# Substitutions in a nanobody against a Brevibacterium MmcQ/YjbR family protein

The site on this target, an MmcQ/YjbR family DNA-binding protein from Brevibacterium, posed a mixed chemical problem. It consisted mostly of loops, in which acidic and basic side chains lay among tryptophans, so a binder had to accommodate both charges while covering nonpolar surface. All structures and effects on binding came from computational prediction, and none was measured.

Target sequence: MDRDAVLAFVADEFSIEPDFSWMHHPDYAVLRHADTGKWFALVMDVPAEKLGLAGDAVHEVMNIKVDPDELDALLDGGGVLPAYHMHKGSWASVLLGDAEDALDAAEVQRLIRASFALTPGW

Starting nanobody, numbered sequentially along the chain like the target: QVQLQESGGGLVQPGGSLRLSCAASGSIPSNNYMGWYRQAPGKQREPVAISRSDGTIKYAEPVKGRFTISRDNAQNKVYLQMNSLKPEDTAVYYCWLYFYYSPDDSWGQGTQVTVSS

Computed backbone of the complex, before any changes:
């Protein structure tokens, strides 16, 4: 799944539109519960260097909240990195799009649903 | 780091009133959510009332018309006026703060509210 597919999935599944109100990162899309404002995902374009990856590529990345007990397995499986810009013990960064180790669409959707449940709204 | 201090809990008769207060201290951006959650014995913590810094307010259905949330943005305080209290309102009430640009909650230690004859 790429960035646009993630945003479309969230709109269809949860009826939630992205929030682009970050002044210094106008391309960052925050996905939050409408009632409590709690974040369940953040979609970004991140340079490889900032992710600790080789090369000059800019990667589509989604941060999601994770069960801490699942985190080590997710990090070991490929396509998931330690969280960029968020607490690394409770968040993880998912590589999106055509990344070599990108998770399949079903796994990306599972992780989004899990993060939504870990950050309950009203 | 943010710290939340609740006050105003206590024992009250059914039909009575209480006013809860919460003061937030620390590094608090102006764009935030403040509010109240409660946890009754044997139940999960649930939202009661939430106020955004822009003035938007939401109440849980069981408290609508009885509870009023208000806030002082300059002092980072939030209040809960609880009227027409019922035994089912008995719970520990927690102050809650959430930054608009941060995905992490802050919680108070809680204040006990007991509604009993």
């Amino acid at each position: 799944m790429d960035r646009d597919a993630v945003l479309a999935f969230v709109a269809d599944e949860f009826s939630i539109e992205p929030d682009f109100s970050w002044m210094h990162h106008p391309d960052y899309a925050v996905l939050r519960h409408a009632d409590t404002g709690k974040w369940f995902a953040l979609v970004m374009d991140v340079p490889a260097e900032k992710l600790g990856l080789a090369g000059d590529a800019v990667h589509e990345v989604m941060n999601i909240k994770v069960d801490p007990d699942e985190l080590d397995a997710l990090l070991d499986g490929g396509g998931v990195l330690p969280a960029y810009h968020m607490h690394k013990g409770s968040w993880a960064s998912v590589l999106l799009g055509d990344a070599e180790d990108a998770l399949d669409a079903a796994e990306v959707q599972r992780l989004i649903r899990a993060s939504f449940a870990l950050t309950p709204g009203w | 780091q943010v710290q939340l201090q609740e006050s105003g809990g206590g024992l009250v008769q059914p039909g009575g009133s209480l006013r809860l207060s919460c003061a937030a201290s620390g590094s608090i951006p102006s764009n935030n959510y403040m509010g109240w959650y409660r946890q009754a014995p044997g139940k999960q913590r649930e939202p009661v009332a939430i106020s955004r810094s822009d003035g938007t307010i939401k109440y849980a259905e069981p408290v609508k018309g009885r509870f009023t949330i208000s806030r002082d943005n300059a002092q980072n305080k939030v209040y809960l006026q609880m009227n027409s209290l019922k035994p089912e309102d008995t719970a520990v009430y927690y102050c809650w703060l959430y930054f608009y640009y941060s995905p992490d909650d802050s919680w108070g230690q809680g204040t006990q509210v007991t509604v009993s004859s």

In the starting model, the binder's CDR3 lay against target K38, W39 and their neighbours, CDR1 met T36 and G37, and CDR2 and the framework covered W122. Each step was made on the running best and compared with it.

## Step 1. Position 102

Binder S102, in CDR3, only grazed target W39. Introduced into the running best, S to I at position 102 produced no net change in predicted binding. Isoleucine made the same marginal contact, suggesting that its extra carbons found little to cover. Serine was retained.

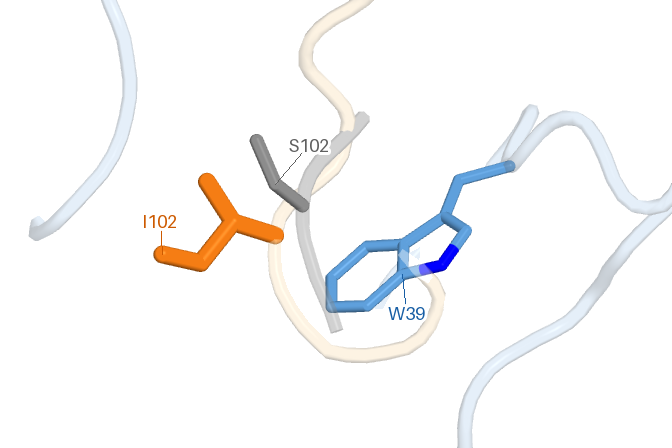
S to I at position 102 beside target W39, with the old side chain gray, the new one orange and the target blue. In every panel, a dashed line is a polar contact in that particular model; some don't hold up in repeat predictions, and the text doesn't count them.

## Step 2. Positions 33 and 101

Binder Y33 (CDR1) rested on target T36 and G37, and binder Y101 (CDR3) on target W22. Y to R at position 33 and Y to Q at position 101 were tried together; binding held steady, per the model.

The arginine hydrogen-bonded to the backbone of target T36 and W122, and binder D104 gained a hydrogen bond to target W91. However, the glutamine gave up W22, and binder I50, K58 and A60 each lost packing. Gains and losses may have cancelled, and neither substitution was kept.

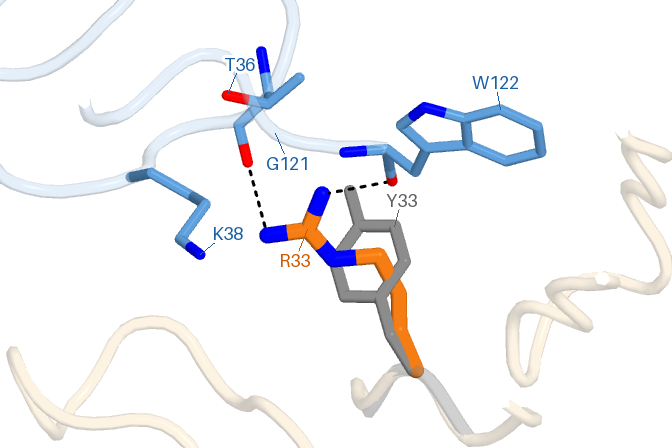
Y to R at position 33 near target T36, K38, G121 and W122, with the old binder overlaid on the new pose.

## Step 3. Positions 52, 98, 100 and 101

This step combined R to K at position 52, in CDR2, with three CDR3 substitutions: Y to F at position 98, Y to R at position 100 and Y to Q at position 101. Binder R52 had no stable contact. Y98 lay along target G37 to W39 and hydrogen-bonded to the W39 backbone, Y100 bonded to target D19, R32 and W39, and Y101 touched target W22. If all four were applied, the model predicted, binding would go up, and they were carried forward.

Lacking the hydroxyl, binder F98 kept only target G37 and K38. Binder R100 lost D19 but preserved its main-chain hydrogen bonds to target R32 and W39, despite the like charge of R32. Binder Q101 again left W22, and D104 again reached target W91. These contacts did not readily explain the gain, and no single substitution could be credited.

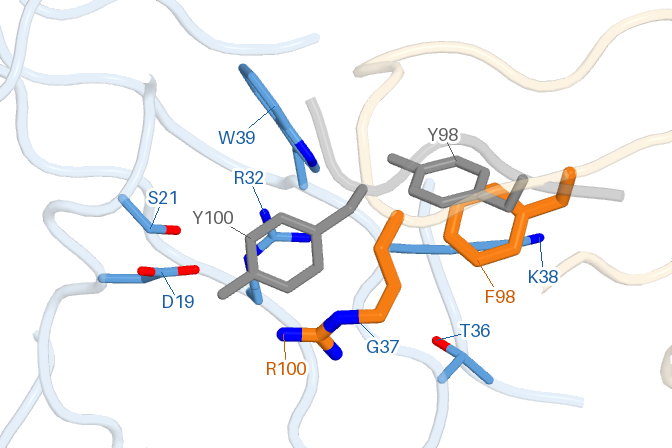
Y to R at position 100 and Y to F at position 98, with target D19, S21, R32 and T36 to W39.

## Step 4. Position 33

Binder Y33 now only brushed target D35 and T36. Predicted binding under Y to R at position 33 was improved, and the substitution was kept.

The arginine lay against target T36 and hydrogen-bonded to the backbone of T36 and W122, while binder A60 gained contact with W122. A long side chain ending in several donors probably suited these backbone carbonyls. The same bonds had brought no net gain in step 2, so their value appeared to depend on the surrounding sequence.

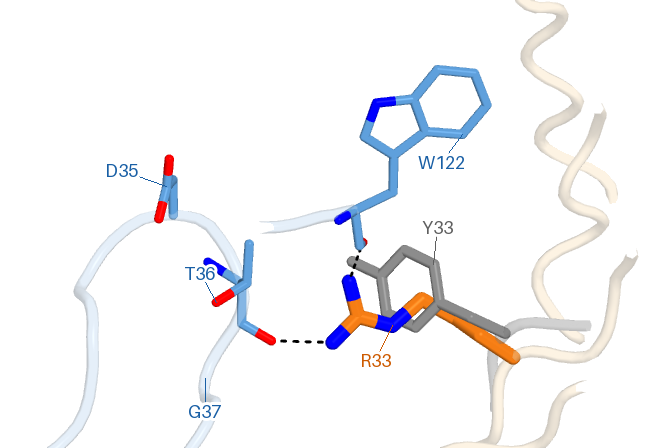
Y to R at position 33, with target D35, T36, G37 and W122.

## Step 5. Position 98

Binder F98 sat against target G37 and K38. The substitution of F to I at position 98 compromised predicted affinity and was not kept.

Isoleucine touched target T36 and K38, and binder framework residue Y37 reached target P120 and G121. However, binder R33 lost its hydrogen bond to target W122, A60 its packing there, and D104 its bond to target W91. These losses may have outweighed the gains.

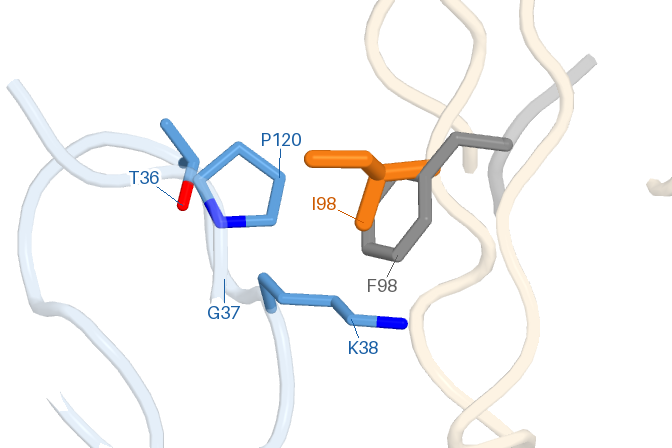
F to I at position 98, with target T36, G37, K38 and P120.

## Step 6. Positions 98 and 99

In CDR3, binder F98 contacted target G37 and K38, whereas F99 had no lasting partner. With F to I at position 98 and F to L at position 99, modelled binding came out weaker than for the running best.

The pose shifted, placing the isoleucine on target T36 and K38 and the leucine at the edge of W39. Binder K58 gained a salt bridge to target D35, but the contacts lost in step 5 were lost again, apparently without enough compensation. Both substitutions were discarded.

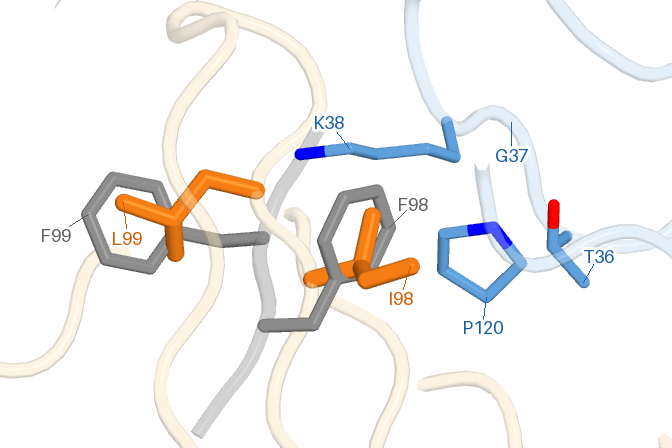
F to I at position 98 and F to L at position 99, with target T36, G37, K38 and P120.

## Step 7. Position 103

Binder P103, in CDR3, nestled against target W39, M86 and W91. Introduced into the running best, P to N at position 103 produced a large loss in predicted binding.

The variant could not be placed reliably, leaving its contacts unknown. A polar amide probably fitted poorly in this hydrophobic patch, where it would shed water with few hydrogen bonds in return. Proline stayed.

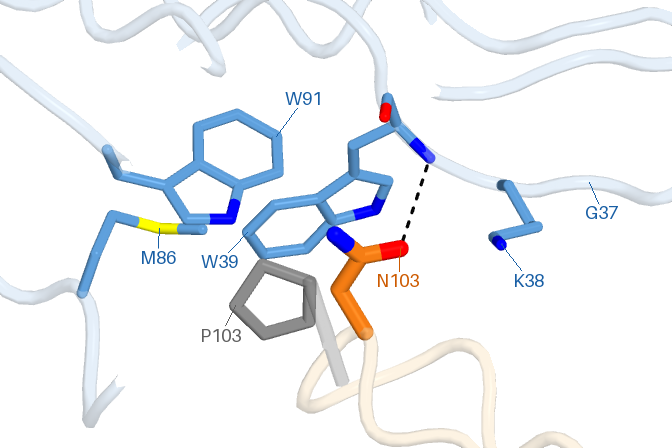
P to N at position 103, with target G37, K38, W39, M86 and W91.

## Step 8. Positions 31 and 98

Binder N31, in CDR1, made no persistent contact, and F98 still lay on target G37 and K38. N to I at position 31 and F to I at position 98 were tried; binding rose, per the model, and both were adopted.

In a shifted pose, binder I98 touched target K38, and binder N32 hydrogen-bonded to target R32. Binder R33 released the target backbone at T36 and W122 and bonded to it at A34. Only position 31 distinguished this variant from that of step 5, so I31 made the difference when I98 was present. It had no stable target contact itself and may have acted through the shape of CDR1.

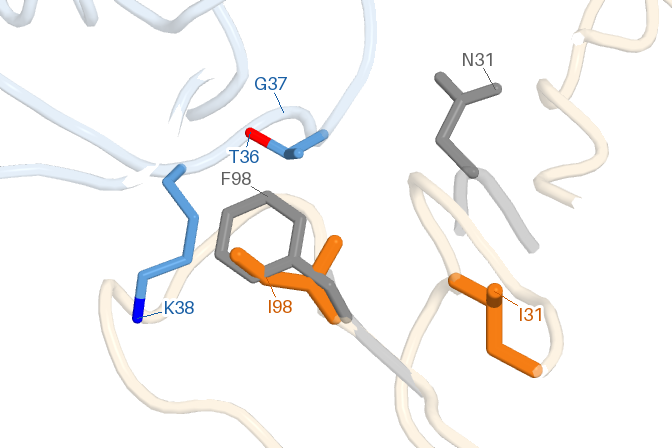
F to I at position 98 and N to I at position 31, with target T36, G37 and K38 and the old binder overlaid on the new pose.

## Step 9. Positions 32, 52, 100 and 101

The substitutions were N to W at position 32, K to M at position 52, R to Y at position 100 and Q to W at position 101. In the current pose, binder N32 bonded to target R32, while binder K52 and R100 formed salt bridges with target D35 and D19, respectively. Binder Q101 bonded to the target S21 backbone and lay on W22. If all four were applied, binding was predicted to go down sharply.

No dependable pose emerged, and the set was dropped. Replacing several polar partners with bulky or uncharged residues was a plausible cause, although their effects could not be separated.

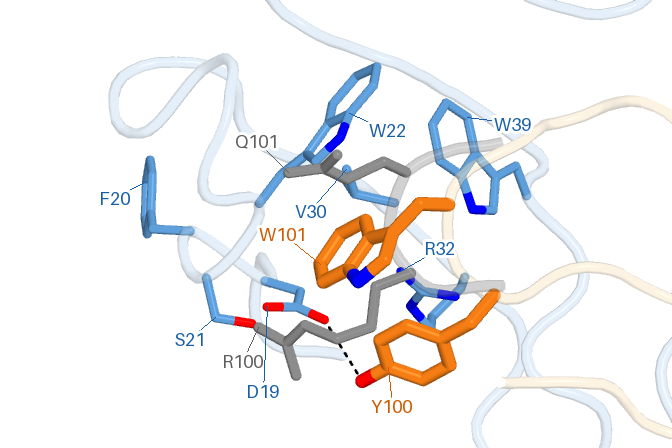
R to Y at position 100 and Q to W at position 101, with target D19 to W22, V30, R32 and W39.

## Step 10. Position 59

Binder Y59, in CDR2, made only glancing contact with target W122. Computed binding under Y to F at position 59 was preserved. Phenylalanine was equally peripheral, implying that the hydroxyl contributed little. The running best kept tyrosine.

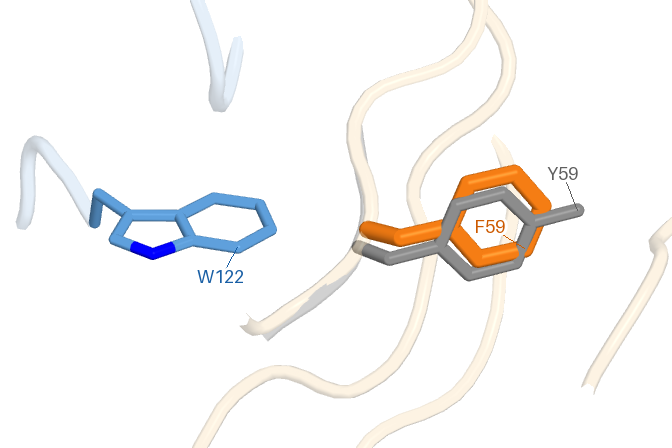
Y to F at position 59, with target W122.

## Step 11. Position 99

Binder F99 now skimmed target R32 and W39. The substitution of F to I at position 99 spared predicted affinity. Isoleucine lightly touched only R32, and neither side chain seemed to bear much of the interface. It was not carried forward.

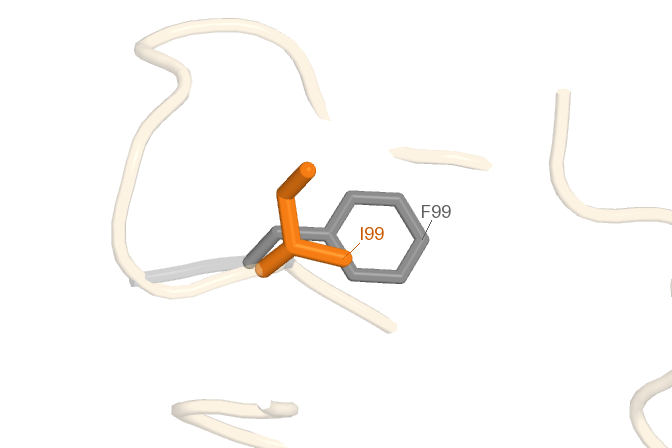
F to I at position 99, with no target residue near enough to be drawn.

## Step 12. Positions 33, 98, 100 and 102

This step combined R to Y at position 33, I to Y at position 98, R to Y at position 100 and S to T at position 102. Binder R33 bonded to the backbone of target A34 and D35, I98 lay on target K38, R100 engaged target D19, S21 and R32, and S102 grazed target W39. With these substitutions, predicted binding came out far weaker than for the running best, and none was kept.

The model gave no trustworthy pose. All three tyrosines had been accommodated in the starting design, so the shifted pose may have relied on the arginines or lacked room for rings. An effect of the threonine could not be excluded.

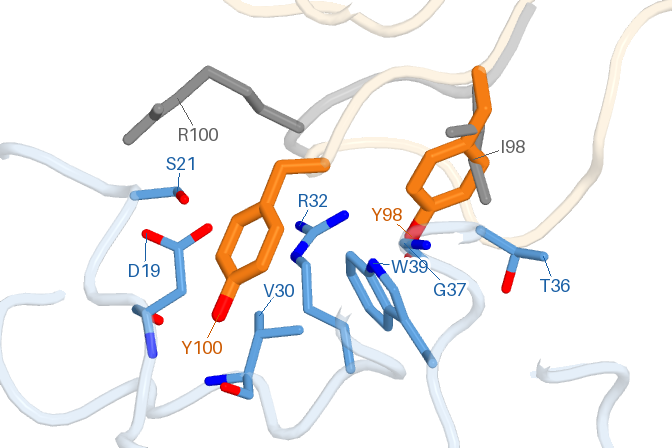
R to Y at position 100 and I to Y at position 98, overlaid on the earlier pose, with target residues including D19, S21, R32 and W39.

## Step 13. Position 29

Binder P29, in CDR1, had no consistent contact with the target. Introduced into the running best, P to S at position 29 produced a gain in predicted binding and was retained.

Serine had no stable partner either, so direct contacts did not explain the result. Removing proline's backbone constraint may have let the loop settle more favorably.

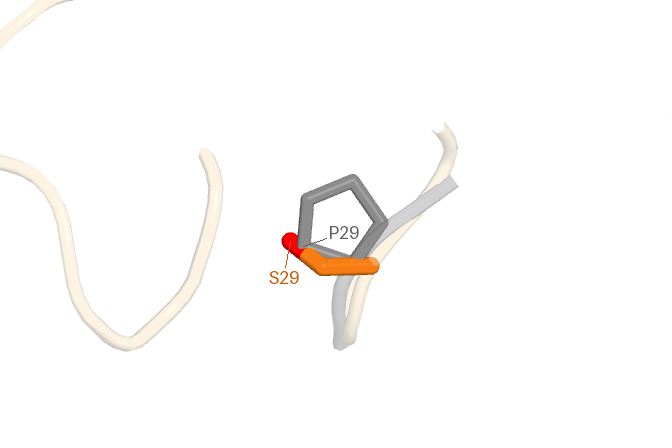
P to S at position 29, with no target residue close enough to appear.

## Step 14. Position 103

Binder P103 now rested on target W39 and M86, with its main chain hydrogen-bonded to target K38. P to A at position 103 was tried; binding held steady, per the model.

Alanine kept only the W39 contact, suggesting that a small nonpolar residue sufficed and the ring was dispensable. The running best was unchanged.

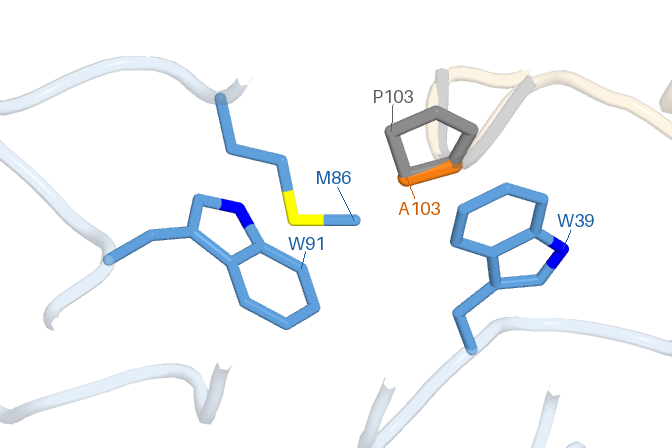
P to A at position 103, with target W39, M86 and W91.

## Step 15. Position 102

Binder S102 by now made a main-chain hydrogen bond to target W39. If S to Y at position 102 was applied, the model predicted, binding would go down.

Tyrosine scarcely met W39, and both that bond and the one from binder P103 to target K38 disappeared. The ring probably displaced this stretch of backbone; isoleucine had been tolerated in step 1, before the bond at position 102 had formed. Serine was kept.

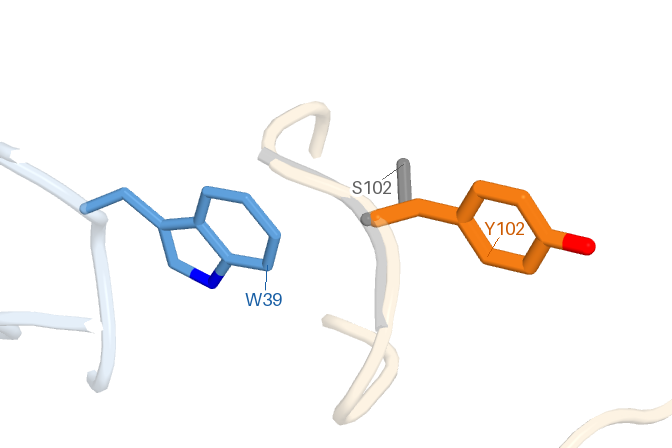
S to Y at position 102, with target W39.

## Step 16. Position 96

Binder W96, at the start of CDR3, lay against target T36. Predicted binding under W to S at position 96 was severely impaired, and tryptophan stayed.

No reliable pose was found. The loss seemed large for so limited a contact, so the indole may also have supported the binder's own loop structure.

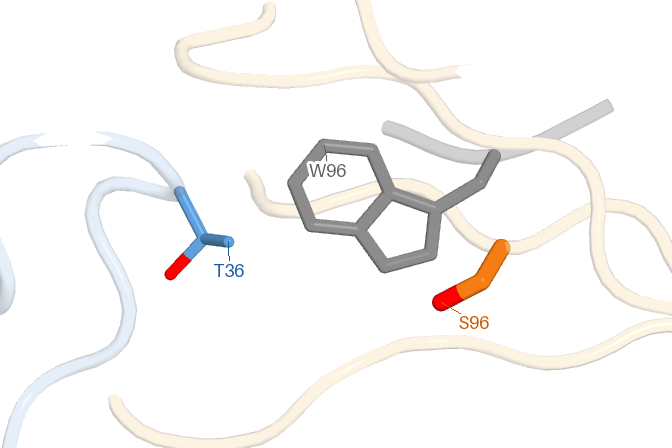
W to S at position 96, with target T36.

## Step 17. Position 103

Binder P103 still contacted target K38, W39 and M86. The substitution of P to L at position 103 greatly compromised predicted affinity and was rejected.

Leucine reached target W39, M86 and W91, but the main-chain bond to K38 was lost, as was the bond from binder R100 to target S21. Alanine had given up the K38 bond without penalty, so leucine's bulk, perhaps displacing CDR3, was the likelier cause.

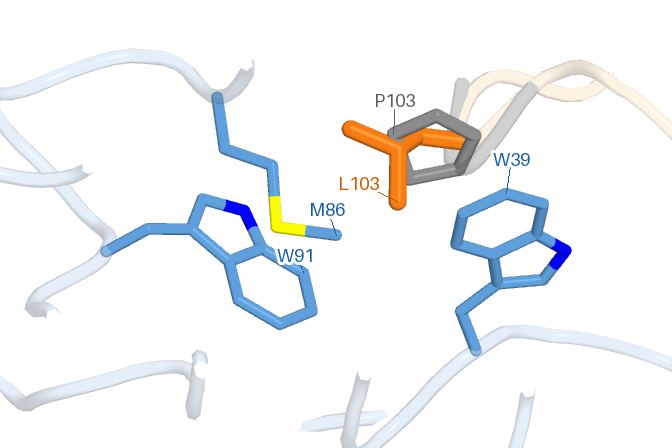
P to L at position 103, with target W39, M86 and W91.

## Final design and target preferences

The best design arose in step 13 and had a confidently modelled interface, with far better predicted binding than the start. It differed from the start in carrying S29, I31, R33, K52, I98, R100 and Q101.

Final sequence: QVQLQESGGGLVQPGGSLRLSCAASGSISSINRMGWYRQAPGKQREPVAISKSDGTIKYAEPVKGRFTISRDNAQNKVYLQMNSLKPEDTAVYYCWLIFRQSPDDSWGQGTQVTVSS

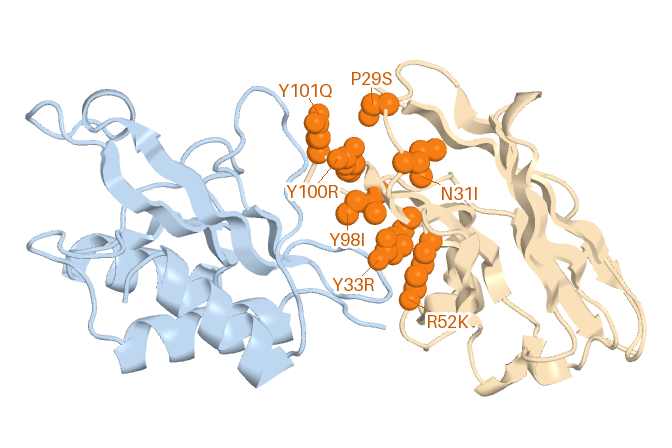
The final complex, with the target pale blue, the binder pale orange and side chains that differ from the start as orange spheres.

The predictions favored long polar side chains facing the target's loops. Binder R33 bonded to the backbone of target A34 and D35, and binder R100 and Q101 engaged target S21 and W22. Binder K52 and K58 paired with target D35, binder D105 with target K38, and binder N32 with target R32. Of these binder residues, only R33 was tested alone.

For packing, the predictions favored keeping the large binder W96 on target T36 and a small nonpolar residue, proline or alanine, at position 103 against target W39. Binder P47 and I50, never varied, covered target W122. Away from direct contact, serine was favored at binder position 29, and isoleucine at 98 was favored only alongside I31. The changes to avoid, by these predictions, were asparagine or leucine at 103, tyrosine at 102, serine at 96, and wholesale replacement of the polar contacts with aromatic rings.